The target was a DUF4351 domain-containing protein from Desulfobacter, or possibly one domain of it. Its binding site was a mostly helical surface, with a hydrophobic patch bordered by charged side chains.

Target sequence: MTLAEKTKNEGRLEGEIKGLKEAIELGIILKFPGDIDTVMAKVNKIDDLGTLKEIKETIKAAQDISEIMALLK

Starting nanobody, numbered sequentially along the chain: EVQLVESGGGLVRAGGSLRLSCAASLRISTGSNQGMGWFRQDPGKEREFVAAIRLDDGSTSYPDSVKGRFTISKDNARNAVYLQMNNLKPEDTAVYYCAVWSWDDASGSLYIYWGQGTQVTVSS

Backbone model:
Amino acid sequence: MTLAEKTKNEGRLEGEIKGLKEAIELGIILKFPGDIDTVMAKVNKIDDLGTLKEIKETIKAAQDISEIMALLK
Amino acid sequence: EVQLVESGGGLVRAGGSLRLSCAASLRISTGSNQGMGWFRQDPGKEREFVAAIRLDDGSTSYPDSVKGRFTISKDNARNAVYLQMNNLKPEDTAVYYCAVWSWDDASGSLYIYWGQGTQVTVSS
Repeated sequence: MTLAEKTKNEGRLEGEIKGLKEAIELGIILKFPGDIDTVMAKVNKIDDLGTLKEIKETIKAAQDISEIMALLK
Repeated sequence: EVQLVESGGGLVRAGGSLRLSCAASLRISTGSNQGMGWFRQDPGKEREFVAAIRLDDGSTSYPDSVKGRFTISKDNARNAVYLQMNNLKPEDTAVYYCAVWSWDDASGSLYIYWGQGTQVTVSS
């Protein structure tokens, strides 16, 4: 793997993380607006794609903010 | 394809007011998982949430930084939302972007459309 390929892959990962955080923010605004500041403060510190994907999928089905908060720790 | 047309930005002195408008080119349904709102971005910083309104019931959301100063409202007949910005401060200077988004319950997919942005500059 060349340095150029490593740099390109890092940029792609950063873009995917940013997109997931935007999606989570927009979903929380719609479903749990009273919790947006608290949730996004924690979400913005997460850099793990798997965790962010799980949070995004959980927003779809969640009935209670506690389901989301459980994934944040 | 949805097009969002923003207007109302400009230069204003601290303590002043501006009213931003955002109209959508296609009818935006009043589905249960649809929102419209405003975000802003300073040069070199991440985009920041400013205001949102749910299209189904009109409920609104604001971060603490703008509560009491900014008010979002909607006009369903015009497919438009408005942002009334009062008591403006220099730190409110940014490009303001309108957005419309929806979660499709069946697929779980998020659909987002962004406007081109309108500059708001607050001078001291």

All structures and outcomes here were computed from models of the interface, and none was measured.

At the start, the binder's CDR3 residue W101 lay against target L26, I29 and L30 and hydrogen-bonded to the L26 backbone. Binder R54, in CDR2, hydrogen-bonded to the backbone of target L30, while framework F39 and F49 covered target L26 and I29, respectively. This was the first working design, and each trial mutated the best binder found up to then.

## Trial 1: N33Y/R54G/W101Y

Predicted binding dropped with N33Y/R54G/W101Y. The variant could not be placed reliably on the target, so its contacts were unknown. Binder N33, in CDR1, had only grazed target L30, but R54 and W101 had both made hydrogen bonds. Glycine has no side chain to donate one, and tyrosine has a smaller ring than tryptophan, so either change may have hurt.

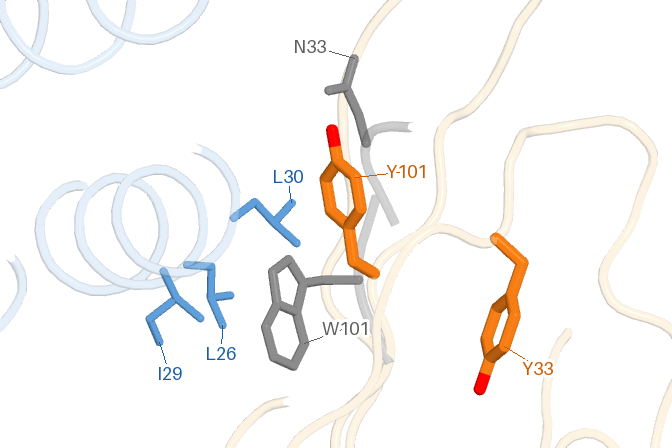
W101Y and N33Y laid onto the earlier pose near target L26, I29 and L30, with old side chains gray, new ones orange and target residues blue. Dashes in these pictures mark polar contacts in a single prediction; the text counts only contacts that most of the models share.

## Trial 2: A52L/S107D/L110P

A52L/S107D/L110P was probably indistinguishable from the working design in modeled binding, and was not kept. In CDR2, leucine reached target I29 and L30, where alanine had just brushed I29. In CDR3, proline gave up the packing of L110 against target A23 and L26, and D107 found no lasting partner. The gain and loss may have canceled.

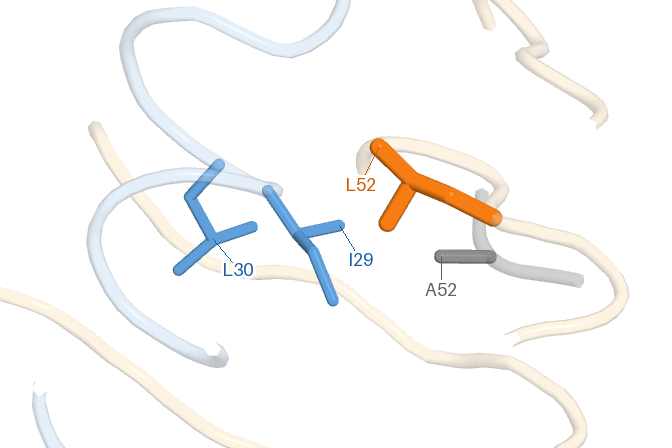
A52L beside target I29 and L30.

## Trial 3: Q34V/W101Y/D105F

Q34V/W101Y/D105F tended to worsen computed binding, and no dependable pose emerged. Binder Q34 in CDR1 and D105 in CDR3 had been marginal neighbors of target L30 and K60, respectively. Losing the well-connected W101 was again a plausible cause, though the other mutations could have contributed.

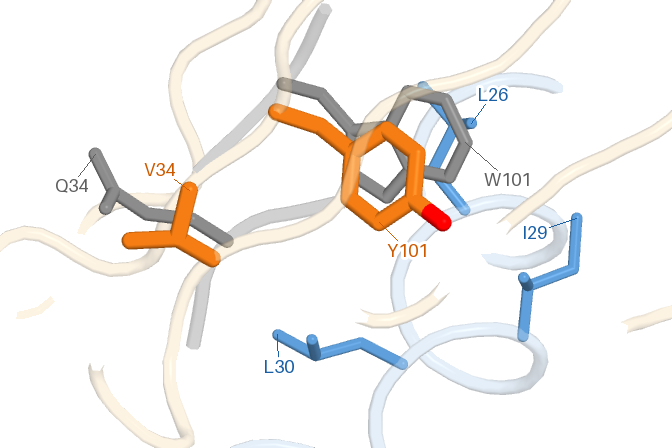
W101Y and Q34V near target L26, I29 and L30.

## Trial 4: Q34Y/G35E/R54Q

With Q34Y/G35E/R54Q in place, the binder was predicted to fall far short of the working design. Its pose was too uncertain to interpret. Glutamate put bulk and charge where CDR1's G35 had skimmed hydrophobic target L30, and glutamine may have been too short to keep R54's hydrogen bond.

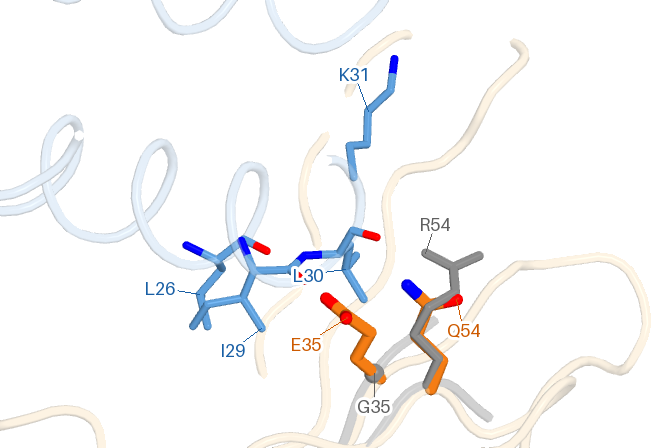
R54Q and G35E laid onto the earlier pose, near target I29, L30 and K31.

## Trial 5: R54V/W101M/W103A

Against the working design, R54V/W101M/W103A likely lost on predicted binding, again without a trustworthy pose. Valine and methionine cannot donate the side-chain hydrogen bonds of R54 and W101. Alanine also removed the CDR3 ring that had rested on target G27 and K56. Any of these losses could have mattered.

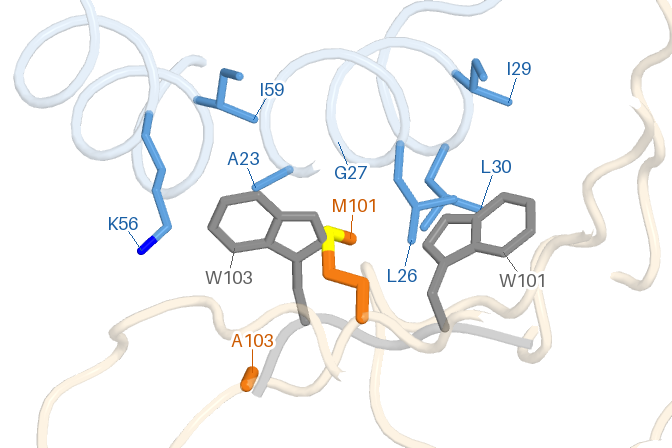
W101M and W103A near target L26, G27, L30 and K56.

## Trial 6: G108P

The modeled complex suggested that G108P tightened binding. This CDR3 glycine had scarcely met target K60, whereas proline formed a backbone hydrogen bond with it. Binder W103 also gained packing against target L30 and I59. Proline restricts backbone motion, so it may have held the loop in a shape that suited the site. The variant became the working design.

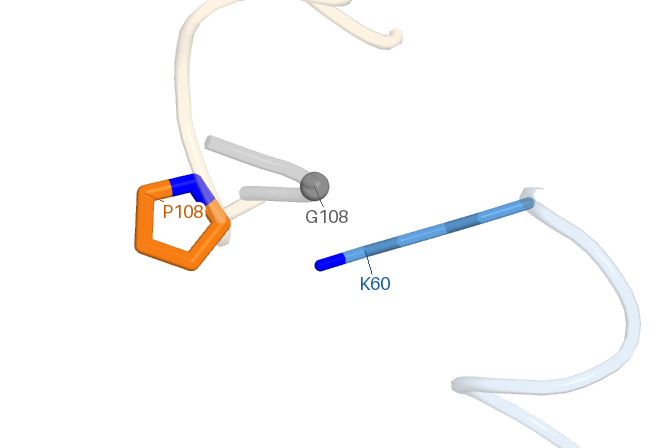
G108P beside target K60.

## Trial 7: N33G/A52M/S102A

Predicted binding stayed level with N33G/A52M/S102A, so the working design stood. Binder M52 packed against target I29, while positions 33 and 102 remained at the fringe of target L30. The pose shifted, adding backbone hydrogen bonds from binder D104 and D105 to target K60 but separating binder F49 from target I36. Once more, a larger residue at 52 came with no net gain.

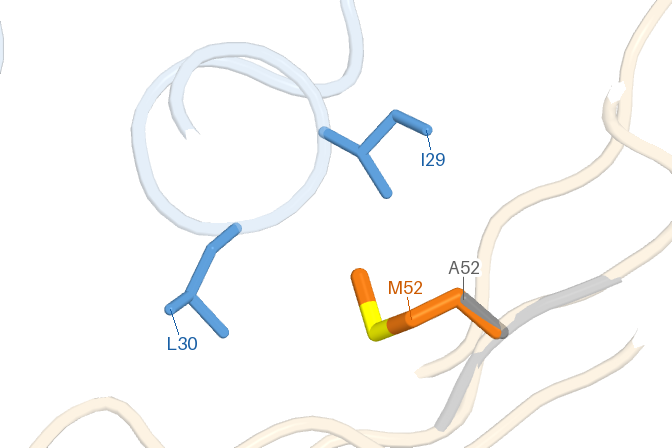
A52M near target I29 and L30, with the old binder laid onto the new pose.

## Trial 8: G35R

G35R probably bound more loosely than the working design in the model, and could not be positioned with confidence. This single mutation isolated the CDR1 glycine next to target L30. Together with the earlier glutamate variant, it suggested that a long, charged side chain of either sign fitted poorly there, perhaps for lack of room.

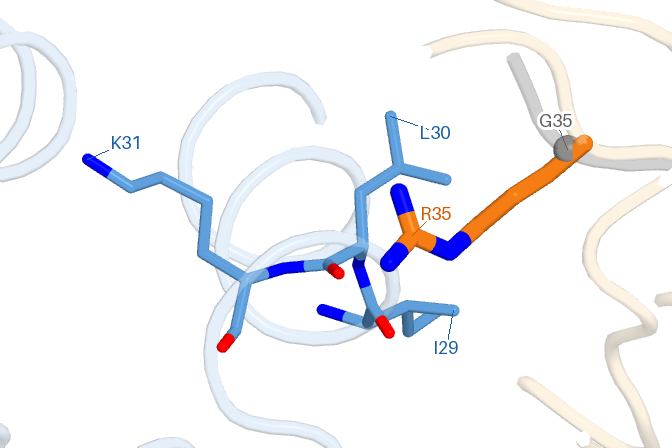
G35R laid onto the earlier pose, near target I29, L30 and K31.

## Trial 9: N33I/L110Y/I112L

N33I/L110Y/I112L tended to weaken predicted binding. Binder L110 and I112 had both covered target L26. In a shifted pose, Y110 packed and hydrogen-bonded at target A23 and K56, L112 moved to A23, and I33 made no stable contact. Binder F49 also left target I36. The new hydrogen bonds may not have repaid the lost hydrophobic cover.

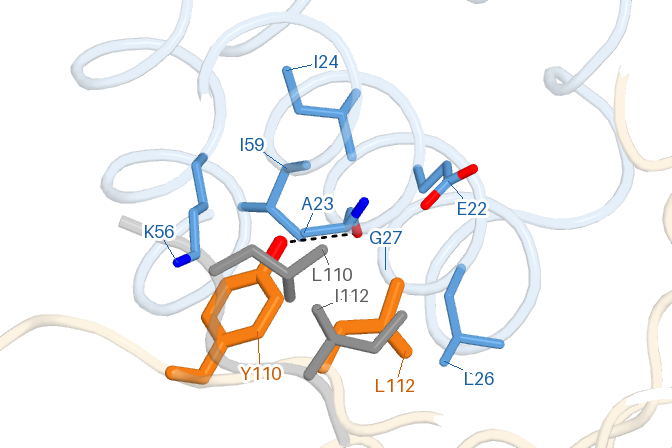
L110Y and I112L near target A23, L26 and K56, with the old binder laid onto the new pose.

## Trial 10: P108W

With P108W, the binder appeared to match the working design in computed binding. Tryptophan traded proline's bond with target K60 for hydrogen bonds with K56, and spread over K56, E57, I59 and K60. Binder W103, however, gained target A23 while losing L30, I59 and K60. The large ring seemed to take contact from its neighbor, and proline was retained.

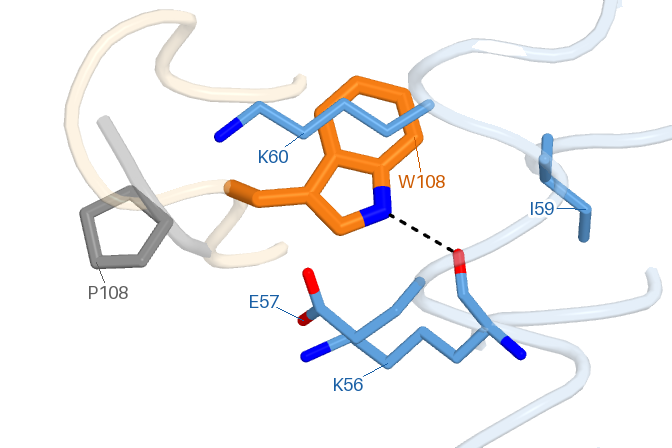
P108W against target K56, E57, I59 and K60.

## Trial 11: S61T

S61T likely tied with the working design on predicted binding and was set aside. The added methyl group in CDR2 turned a glancing contact with target P33 into packing, and CDR3 gained backbone hydrogen bonds with target K60. Possibly offsetting this, binder F49 lost target I36, and binder D64 lost a backbone hydrogen bond with target D37.

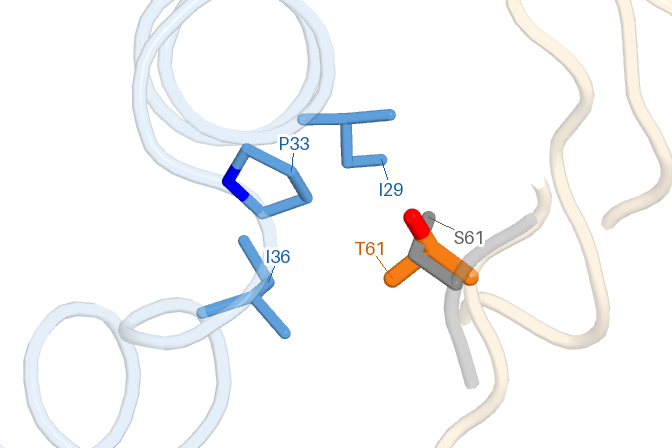
S61T near target I29, P33 and I36.

## Trial 12: S102Y/S107R/P108I

The model suggested that S102Y/S107R/P108I loosened binding. In CDR3, I108 leaned on target K60 without proline's backbone hydrogen bond. Y102 still only grazed target L30, and R107 found no partner, having brought positive charge to a position near target K60. Framework contacts with target I36 and D37 were also lost. The added bulk seemed to buy little.

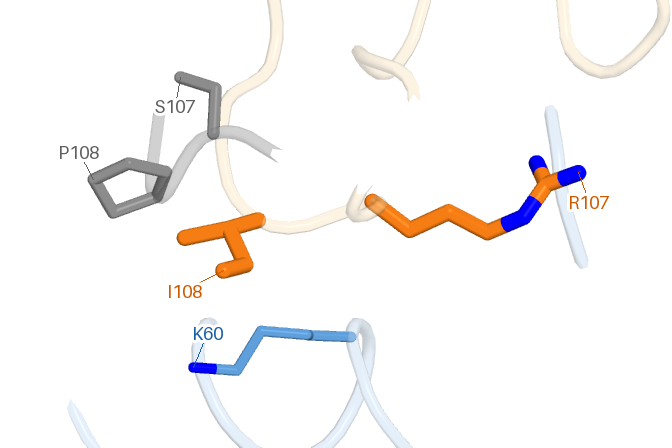
P108I and S107R near target K60.

## Trial 13: N33K/S59I/W103F

Predicted binding rose with N33K/S59I/W103F. Binder K33 packed against target L30, presumably through its hydrocarbon stem, and CDR2's I59 reached target P33, where serine had made no steady contact. Binder F103 kept most of tryptophan's partners, exchanging target K56 for K31.

The framework lost contacts at target I36 and D37 but gained others: binder R47 formed a salt bridge with target E22, and binder E46 and F49 met target K18 and E25, respectively. Better hydrophobic fit may have helped, though no single mutation could be credited. All three were carried forward.

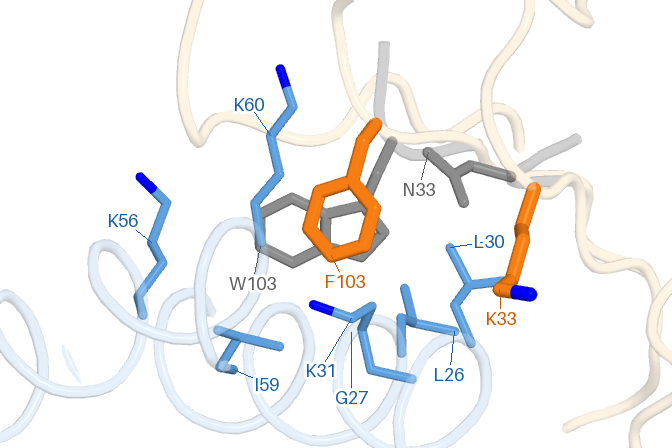
W103F and N33K near target G27, L30, K31 and K60.

## Trial 14: I28L/D104Q/S109E

I28L/D104Q/S109E was predicted to bind more tightly than the working design, and replaced it. In CDR3, S109 had barely reached target K56, but glutamate formed a salt bridge with it, despite lying near the like-charged target E57. Binder Q104 preserved the backbone hydrogen bond with target K60, L28 in CDR1 stayed off the interface, and F103 lost target I59. The salt bridge was a plausible source of the gain, but was not tested alone.

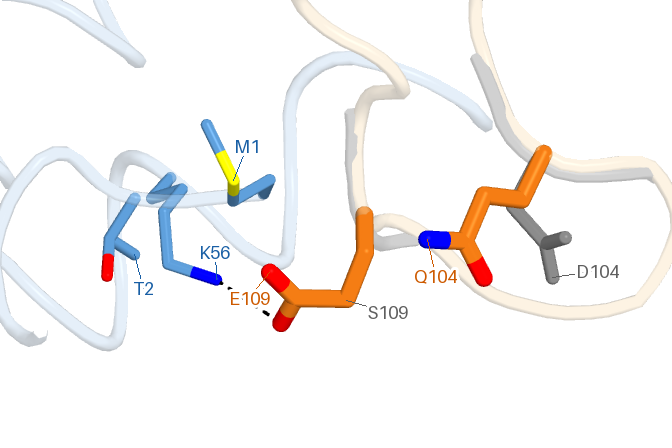
S109E and D104Q near target M1, T2 and K56.

## Trial 15: S61L/F103Q/Q104T

S61L/F103Q/Q104T greatly worsened computed binding and left no reliable pose. Polar glutamine replaced the binder ring that had covered target G27, L30, K31 and K60, a likely cost. Leucine could also have crowded target P33, and threonine could have disturbed the loop's backbone bond with target K60.

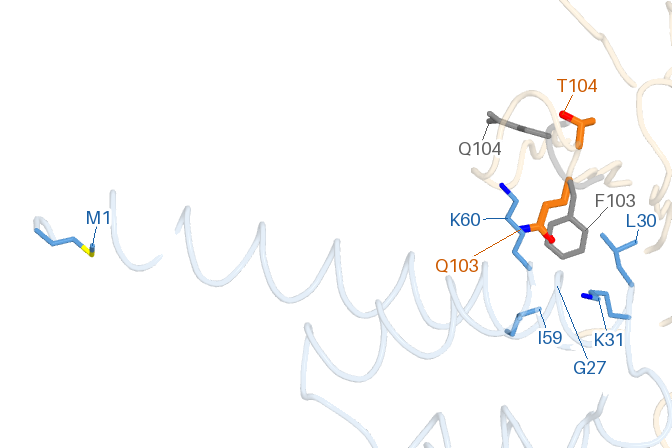
F103Q and Q104T near target G27, L30, K31 and K60.

## Trial 16: S102D/P108A/E109S

With S102D/P108A/E109S, the binder was expected to underperform the working design by a wide margin. Serine removed the salt bridge with target K56, alanine lost proline's packing against target E57, and D102 placed a charge at the edge of target L30. Binder Q104, D105 and S107 all lost their backbone hydrogen bonds with target K60, suggesting that this stretch of CDR3 had come loose.

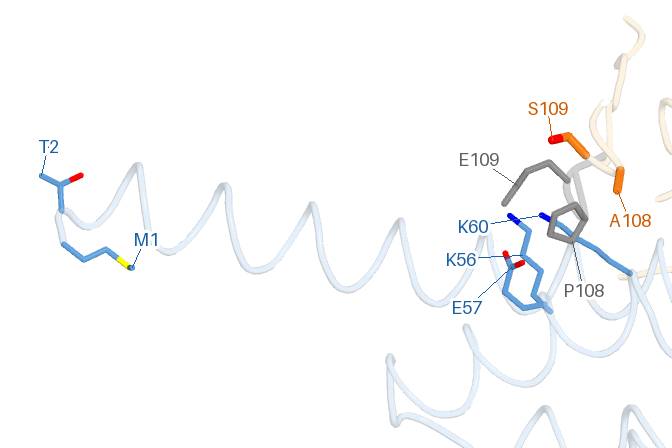
P108A and E109S near target K56, E57 and K60.

## What the predictions favored

The best design came from trial 14 and carried I28L/N33K/S59I/W103F/D104Q/G108P/S109E. Its predicted binding was far better than the starting nanobody's, with moderate confidence in the modeled interface.

Final sequence: EVQLVESGGGLVRAGGSLRLSCAASLRLSTGSKQGMGWFRQDPGKEREFVAAIRLDDGITSYPDSVKGRFTISKDNARNAVYLQMNNLKPEDTAVYYCAVWSFQDASPELYIYWGQGTQVTVSS

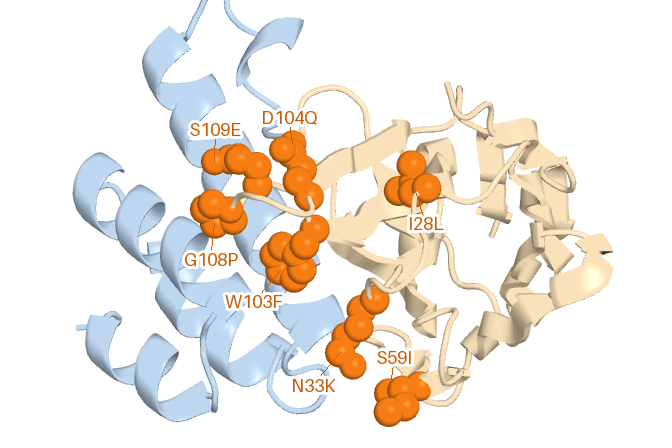
The final complex, with the target pale blue, the binder pale orange and side chains that differ from the start as orange spheres.

The predictions favored hydrophobic cover over target L26, I29 and L30, supplied by binder W101, an aromatic ring at 103, and F39, F49, L110 and I112. Binder W101 and R54 also hydrogen-bonded to the target backbone, and every variant replacing either fared worse, though always alongside other mutations.

Around that core, the favored binder had proline at 108, a CDR3 backbone bonded to target K60, lysine at 33 against target L30 and isoleucine at 59 against target P33. Complementary charges paired binder E109 with target K56 and binder R47 with target E22.

The models argued against long, charged side chains at binder position 35, and against combinations that stripped the ring from 103 or removed P108 and E109 together. Extra packing at 52, 61 or 108 brought no predicted gain when contacts were given up elsewhere.